# Antibody Fv variants against an ACT domain-containing protein

The target was an ACT domain-containing protein from Aestuariispira, possibly a single domain of it. The site lay mainly on its β-strands, flanked by an acidic loop and part of a helix.

Target sequence: MACFSVHAKSDPGSLPRVLEPFAKRGLVPAQVHVTRDRDDNGLLQIDLQMADMDLDTATTIGRSLNQIFGIQSVLVSEKVTG

Starting Fv: VH: QVQLQESGPGLVAPSQSLSITCTVSGFSLTRKSVNWVRQPPGKGLEWLGMIFTIGNTGYNSALKSRLSISKDNSKSQVFLKMNSLHTDDTARYYCARSKVHAMDYWGQGTTLTVSS VL: DIVLTQSPASLSASVGETVTITCRASGNLRKRLAWYQQKQGKSPQLLVYYADKLFDGVPSRFSGSGSGTQYSLKINSLQPEDFGSYYCQHYAQSPLTFGGGTKLEIK

The predicted pose of the binder on its target:
């Protein structure tokens, strides 16, 4: 399972902008978790999980997300499914 | 008040395994990621890996085959395991909380000595 | 992996001087860079993140700058408590890496 850890400005457009690259590829995330950062309310934390996605594809999408306006950090990783 | 505290065995023989626990307070492991970083005596900082809020992990490329990071959210604990220890794994081991993937709060560190 | 090269490796300066430490990256970081201070025998402390955002409680004499592959930490009017080691660290991609450090010593 490929995971995306995204930190963005707390702006109404940030979540739609993060989701758009997945939608353009016809991809539906297995889970999306969105929270406001309690310590910095100008930050939005978005965690996405993708089923059946290889790491190379996830890395390519992660680089694309890092170029989006308002995105401050994107890290891509894997979750071992038990 | 955000706090992290590492606890480990102190002294371990080569070829054995290391297990270090990071106990956190003042924040939830469901909302913040945690990093592991080590520092050999007199040397710089080396990132070992991290565990994200949803349980996925990332590792230092050179150490990946020997590392395992896990957590127990309900106990507010993060665990570092390292196998096949060498004397050059002697270092101070830190856990640190993420802020936008920088590291805003650090534990005091725990020293591991790998010696025959 | 992205490699961070800090310079200088060590630096001597007097209280009241202004110093600049640099961090060069092997790839574009897009400002995903943090700076840490580590005093002798203590844990590292975050100074700056996102290249130029000062962490809460850090004195304003510290400032970060840079973009792309070139970043700097500037310390104005050095104080006795500023001597120690400084590290840059990127979070542009996994794995995260630290620079080799800069030791700032009293002249």
């Amino acid at each position: 399972m490929a995971c995306f850890s995204v930190h963005a400005k707390s702006d109404p457009g940030s979540l739609p902008r993060v989701l758009e690259p997945f939608a353009k590829r016809g991809l539906v995330p297995a889970q999306v978790h969105v929270t406001r950062d309690r310590d910095d309310n100008g930050l939005l934390q978005i965690d996405l999980q993708m089923a059946d996605m290889d790491l190379d594809t996830a890395t390519t999408i992660g680089r694309s997300l890092n170029q989006i306006f308002g995105i401050q950090s994107v890290l891509v990783s894997e979750k071992v499914t038990g | 008040q955000v706090q992290l505290q590492e606890s480990g065995p102190g002294l371990v023989a080569p070829s054995q395994s290391l297990s270090i626990t990071c106990t956190v307070s003042g924040f939830s492991l469901t909302r913040k990621s945690v990093n592991w970083v080590r520092q050999p005596p007199g040397k710089g900082l080396e990132w070992l890996g991290m565990i994200f809020t949803i349980g996925n992990t990332g590792y230092n490329s050179a150490l990946k085959s020997r590392l395992s990071i896990s957590k127990d959210n309900s106990k507010s604990q993060v665990f570092l395991k390292m196998n096949s220890l060498h004397t050059d794994d002697t270092a101070r081991y830190y856990c640190a909380r993420s802020k936008v993937h920088a590291m805003d709060y650090w534990g005091q560190g725990t020293t591991l000595t790998v010696s025959s | 992996d992205i490699v961070l090269t800090q310079s200088p490796a060590s630096l001597s300066a007097s209280v009241g001087e202004t110093v600049t430490i640099t961090c060069r990256a092997s790839g574009n970081l897009r400002k995903r860079l943090a700076w840490y201070q580590q005093k002798q025998g203590k844990s590292p402390q975050l100074l700056v993140y996102y290249a130029d955002k000062l962490f809460d409680g850090v004195p304003s004499r510290f400032s970060g700058s840079g973009s792309g592959t070139q970043y700097s930490l500037k310390i104005n009017s050095l104080q006795p408590e500023d001597f120690g080691s400084y590290y840059c660290q990127h979070y542009a991609q996994s794995p995260l890496t630290f620079g080799g450090g800069t030791k700032l010593e009293i002249k």

All structures and binding outcomes described here were computed predictions rather than measurements. Numbering is sequential along each chain. Each variant was compared with its parent, the best design up to that point.

## Heavy-chain loops and the helix-side contacts

The first variant changed heavy-chain R to T at position 31 and F to G at position 52, and predicted binding worsened. Heavy-chain R31 had hydrogen-bonded to the backbone of target R36, while F52 had covered target S5, L75 and S77. Threonine only grazed the target, and glycine had no side chain to cover the strands. Either loss could have been responsible.

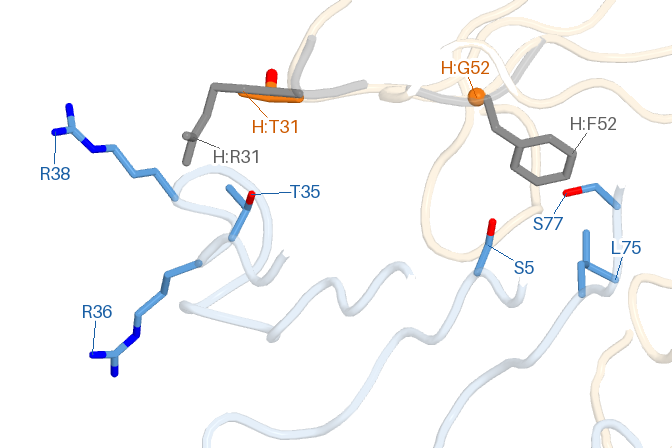
Heavy-chain R31T and F52G near target R36, S5, L75 and S77, with old side chains gray, new ones orange and target residues blue. The close-ups each come from a single predicted structure, whose polar contacts are dashed; the description keeps to bonds found in a majority of the models.

With heavy-chain H to I at position 101, the Fv was expected to bind less avidly than the parent. Isoleucine still lay against target H7 and L75 but could not reproduce the hydrogen bonds to target S5 and S73, suggesting that this spot needed polar atoms as well as bulk.

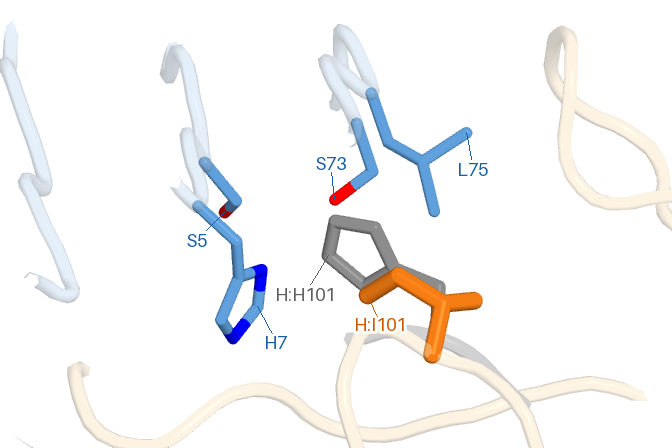
Heavy-chain H101I beside target S5, H7, S73 and L75.

Heavy-chain F to Q at position 52 with R to T at position 97 was predicted to be strongly detrimental. Glutamine traded the ring's broad packing for a hydrogen bond to target S5. Threonine gave up a salt bridge to target D39, and heavy-chain K32 lost its bridge to target D37.

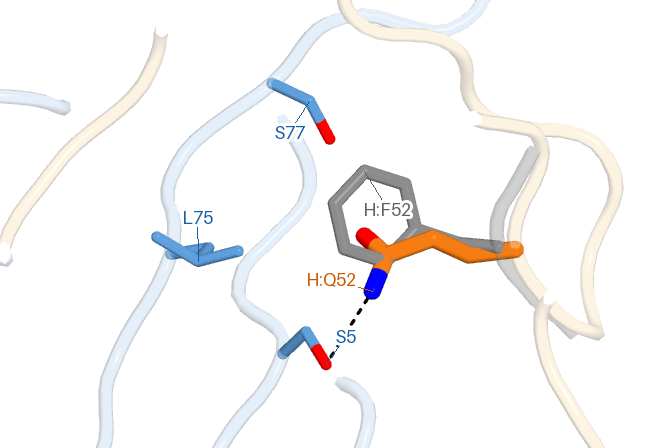
Heavy-chain F52Q with target S5, L75 and S77.

Heavy-chain K to P at position 32, combined with light-chain R to K at position 32 and L to R at position 96, had a strongly negative modelled effect. In the parent, these residues had respectively paired with target D37 and D39, hydrogen-bonded to target N66, I71 and Q72, and rested on target L75. The variant could not be placed reliably on the target, so its contacts remained unknown.

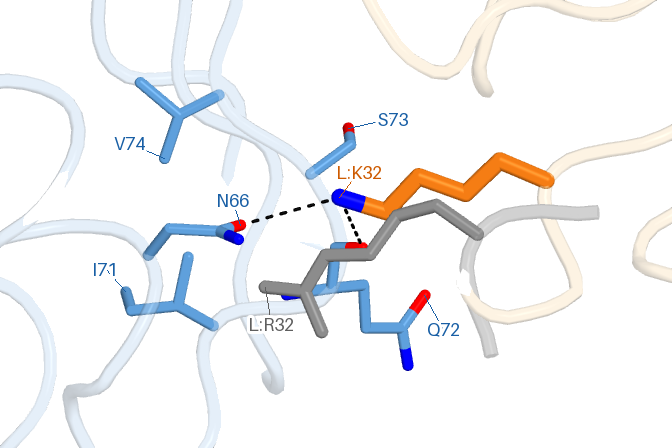
Light-chain R32K and target N66, I71, Q72 and S73.

## CDR-L3 and the strand around target L75

On mutation of light-chain S to L at position 94, predicted binding improved. Serine had only brushed the strand, whereas leucine packed against target L75 and S77. The added nonpolar contact probably outweighed the loss of heavy-chain F52 packing on target S77. This variant became the parent.

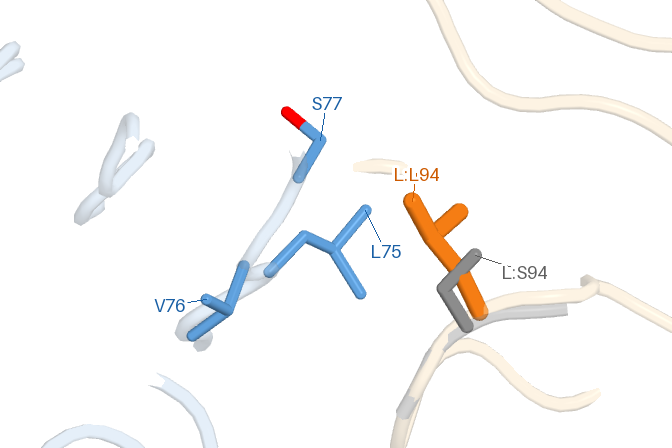
Light-chain S94L beside target L75, V76 and S77.

An Fv with heavy-chain R to S at position 31 and light-chain L to Y at position 94 was expected to bind far less avidly. Serine lost the arginine's packing against target R38, although it also removed a close approach of like charges. Tyrosine kept the leucine's contacts and added target V76. These contacts did not readily explain so large a decline.

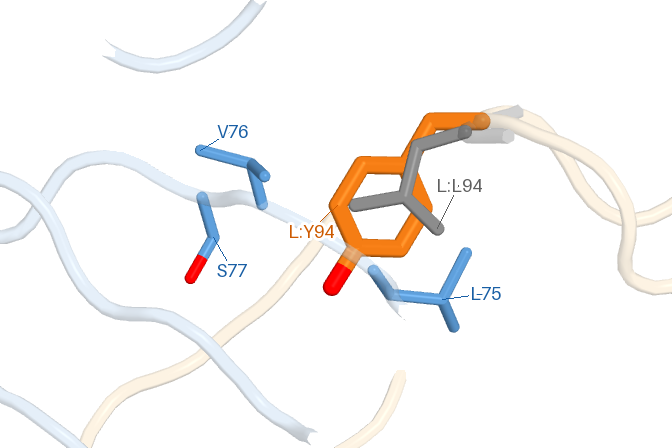
Light-chain L94Y beside target L75, V76 and S77.

## CDR-H2 and the surface around target D47

Heavy-chain T to R at position 53 with I to L at position 54 was predicted to be beneficial. Threonine had hydrogen-bonded to target D47. The longer, positive arginine formed a salt bridge there and hydrogen-bonded to target T35 and the backbone of H33 and Q45. Leucine kept target Q49, exchanged C3 for H33 and D47, and bonded through its backbone to target K79. The arginine network was a plausible cause, but neither mutation was tested alone. Both were carried forward.

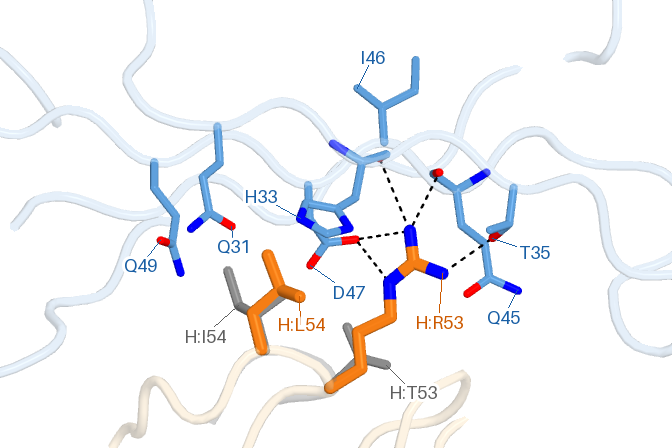
Heavy-chain T53R and I54L with target H33, T35, Q45, D47 and Q49.

The modelled effect of heavy-chain L to Q at position 54 was about neutral. Packing against target H33 and Q49 disappeared, while the contact with target D47 and the bond to K79 persisted, suggesting some tolerance at this position. Leucine was retained.

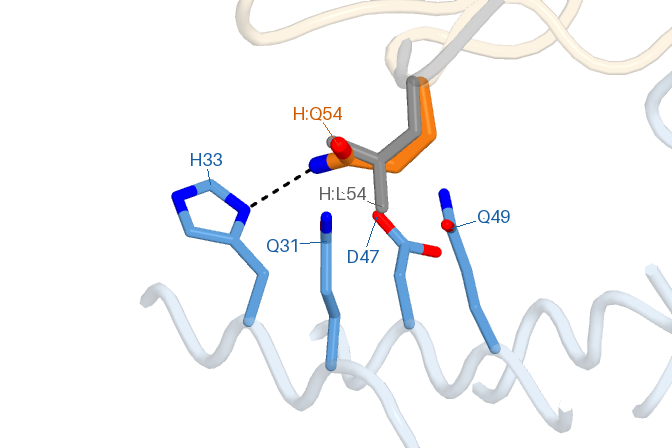
Heavy-chain L54Q near target H33, D47 and Q49.

## The flanks and central strands

With heavy-chain K to V at position 32, plus light-chain R to E at position 32 and K to M at position 53, predicted binding worsened. Valine abandoned salt bridges to target D37 and D40. Glutamate, unable to donate hydrogen bonds as arginine does, lost those to target N66, I71 and Q72. Methionine gave up only a glancing contact, so the other two mutations were the likelier causes.

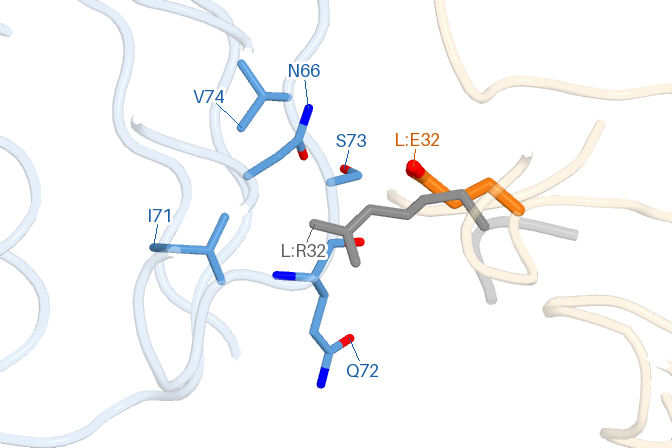
Light-chain R32E and target N66, I71, Q72 and S73.

Heavy-chain R to S at position 53, together with light-chain Y to P at position 49 and L to R at position 94, was expected to give much weaker binding. Serine scarcely reached target D47, and the surrounding hydrogen-bond network vanished. The framework proline lost a hydrogen bond to target N41. The new arginine bonded to the backbone of target V76 but no longer packed on L75 and S77.

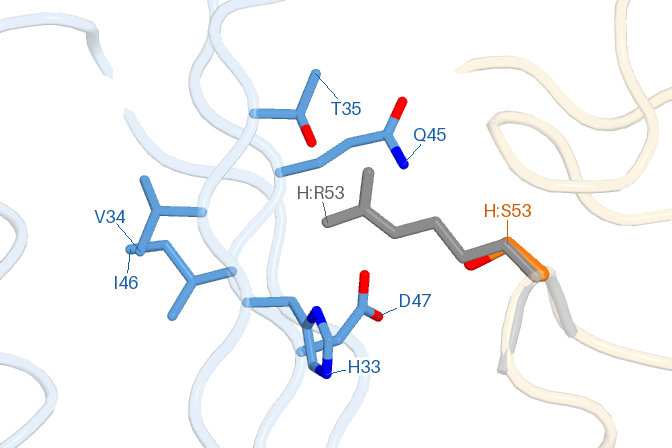
Heavy-chain R53S with target H33, T35, Q45 and D47.

A variant combining heavy-chain F to L at position 52 and V to H at position 100 with light-chain R to H at position 30 was computed to be detrimental. Heavy-chain L52 only skimmed the strands, and light-chain H30 lost the contact with target Q67. Heavy-chain H100 gained hydrogen bonds to target H7, D40 and Q72, but any benefit was apparently outweighed.

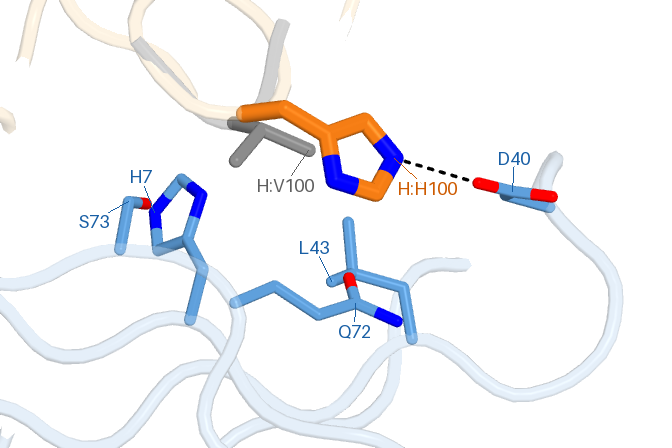
Heavy-chain V100H among target H7, D40, L43 and Q72.

On its own, heavy-chain F to Y at position 52 had a negative predicted effect. The ring kept target S5 and reached S77 but left L75, while heavy-chain R53 and H101 also lost contacts. The added hydroxyl may have shifted a closely fitted ring. Glycine, glutamine and leucine had likewise failed to pack on target L75.

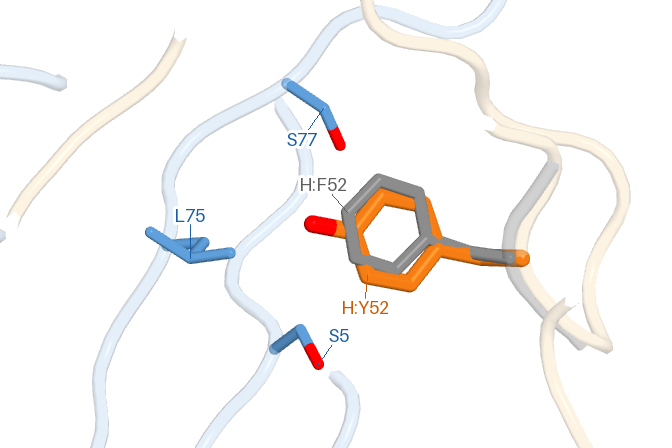
Heavy-chain F52Y with target S5, L75 and S77.

## CDR-L3 and neighbouring heavy-chain loops

After heavy-chain T to V at position 57, with light-chain A to L at position 92 and L to Y at position 94, computed binding worsened. Valine preserved the backbone hydrogen bond to target E78, light-chain L92 stayed peripheral, and tyrosine again added target V76. Heavy-chain R31 lost its bond to target R36, but the contacts offered no clear explanation. Both variants with light-chain Y94 fared poorly, so that ring may have been too bulky, although it was never tested alone.

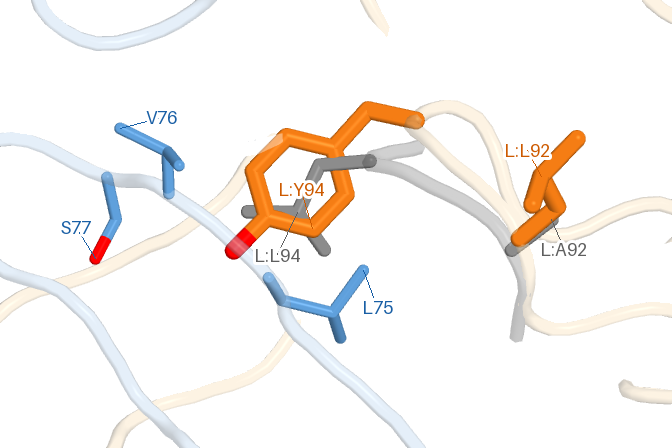
Light-chain L94Y and A92L near target L75, V76 and S77.

With heavy-chain S to D at position 33 and V to L at position 100, plus light-chain A to I at position 92, the Fv was expected to bind more avidly. Valine had packed only on target H7. The longer leucine also reached target L43 and S73, and its backbone hydrogen-bonded to H7. Heavy-chain D33 and light-chain I92 made only marginal contact, which pointed to the leucine without isolating it. Despite lost hydrogen bonds to target E78 and D39, all three mutations entered the parent.

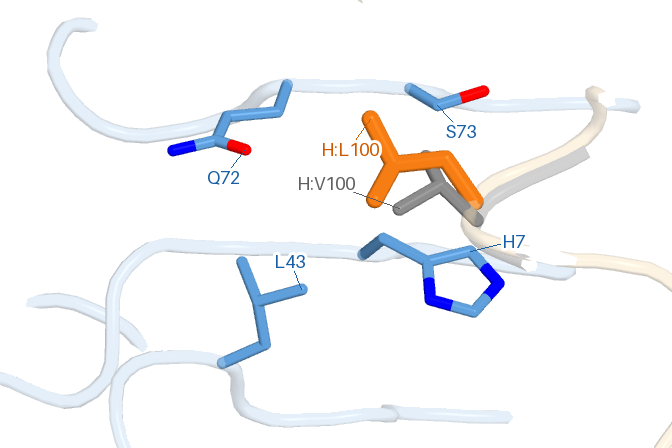
Heavy-chain V100L among target H7, L43, Q72 and S73.

Heavy-chain D to N at position 33 with light-chain Y to F at position 91 was predicted to be detrimental. The direct contacts were unchanged, with asparagine grazing target S5 and phenylalanine resting on target S73. Heavy-chain R31, R53 and L54 each lost some packing, however, suggesting an indirect effect.

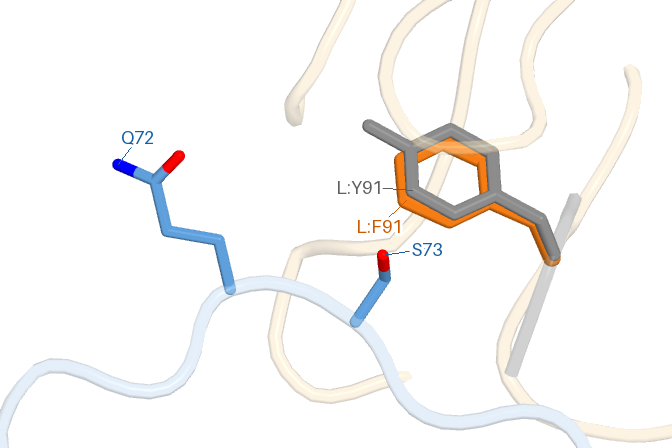
Light-chain Y91F beside target Q72 and S73.

## CDR-H2 and the light-chain periphery

Heavy-chain F to Y at position 52 and L to Y at position 54, with light-chain K to L at position 53, had a negative modelled effect. Heavy-chain Y52 again missed target L75, Y54 lost target Q49, and R53 lost its bonds to the target backbone. The light-chain leucine made no lasting contact. The result agreed with that for heavy-chain Y52 alone, leaving the role of the other mutations uncertain.

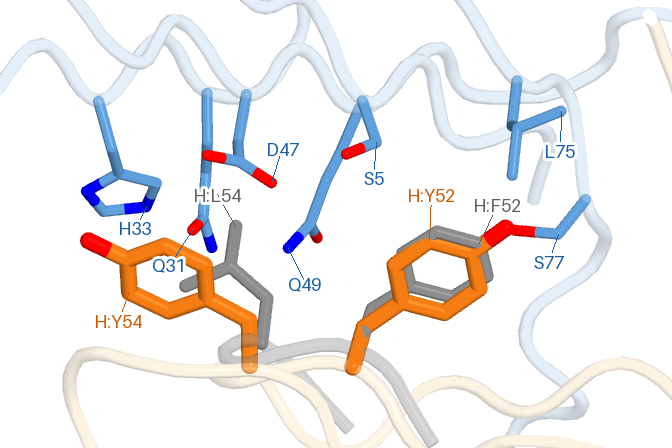
Heavy-chain F52Y and L54Y with target S5, H33, D47, Q49, L75 and S77.

With light-chain Q to V at position 93, predicted binding held roughly steady. Both side chains merely brushed target L75, consistent with a minor role, and the parent was kept.

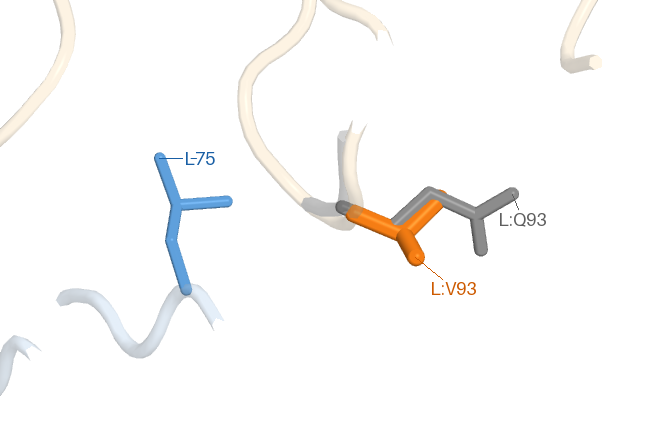
Light-chain Q93V near target L75.

## The interface as a whole

The best design carried heavy-chain S33D, T53R, I54L and V100L with light-chain A92I and S94L. It was predicted to bind far better than the starting Fv, and its interface was modelled with confidence.

Final Fv: VH: QVQLQESGPGLVAPSQSLSITCTVSGFSLTRKDVNWVRQPPGKGLEWLGMIFRLGNTGYNSALKSRLSISKDNSKSQVFLKMNSLHTDDTARYYCARSKLHAMDYWGQGTTLTVSS VL: DIVLTQSPASLSASVGETVTITCRASGNLRKRLAWYQQKQGKSPQLLVYYADKLFDGVPSRFSGSGSGTQYSLKINSLQPEDFGSYYCQHYIQLPLTFGGGTKLEIK

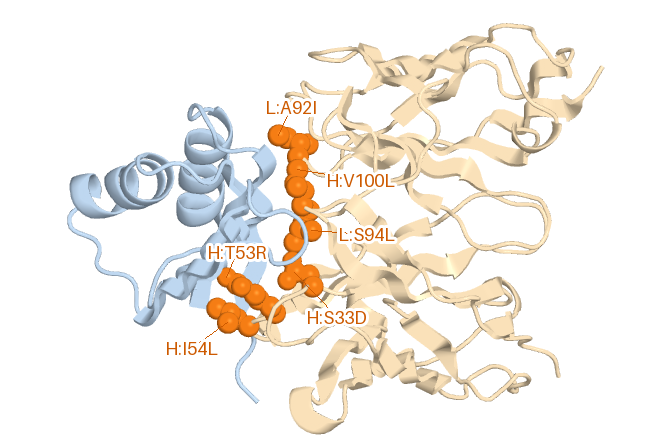
The final complex, with the target pale blue, the Fv pale orange and side chains that differ from the start as orange spheres.

The predictions favored nonpolar cover over target L75, notably phenylalanine at heavy-chain position 52 and leucine at light-chain position 94. Beside this patch, they favored a hydrogen-bonding histidine at heavy-chain position 101 for target S5 and S73, and probably leucine at position 100 for target H7 and L43.

Evidence for the charged positions came from combined mutations. It favored arginine at heavy-chain position 53 for target D47, basic residues at heavy-chain positions 32 and 97 for the acidic loop, and arginine at light-chain position 32 for the target backbone at N66, I71 and Q72. Heavy-chain position 54 tolerated glutamine, and light-chain position 93 tolerated valine.

The predictions argued against replacing heavy-chain F52, even with tyrosine, making heavy-chain H101 purely hydrophobic, or removing those positive charges. More tentatively, they disfavored tyrosine or arginine at light-chain position 94.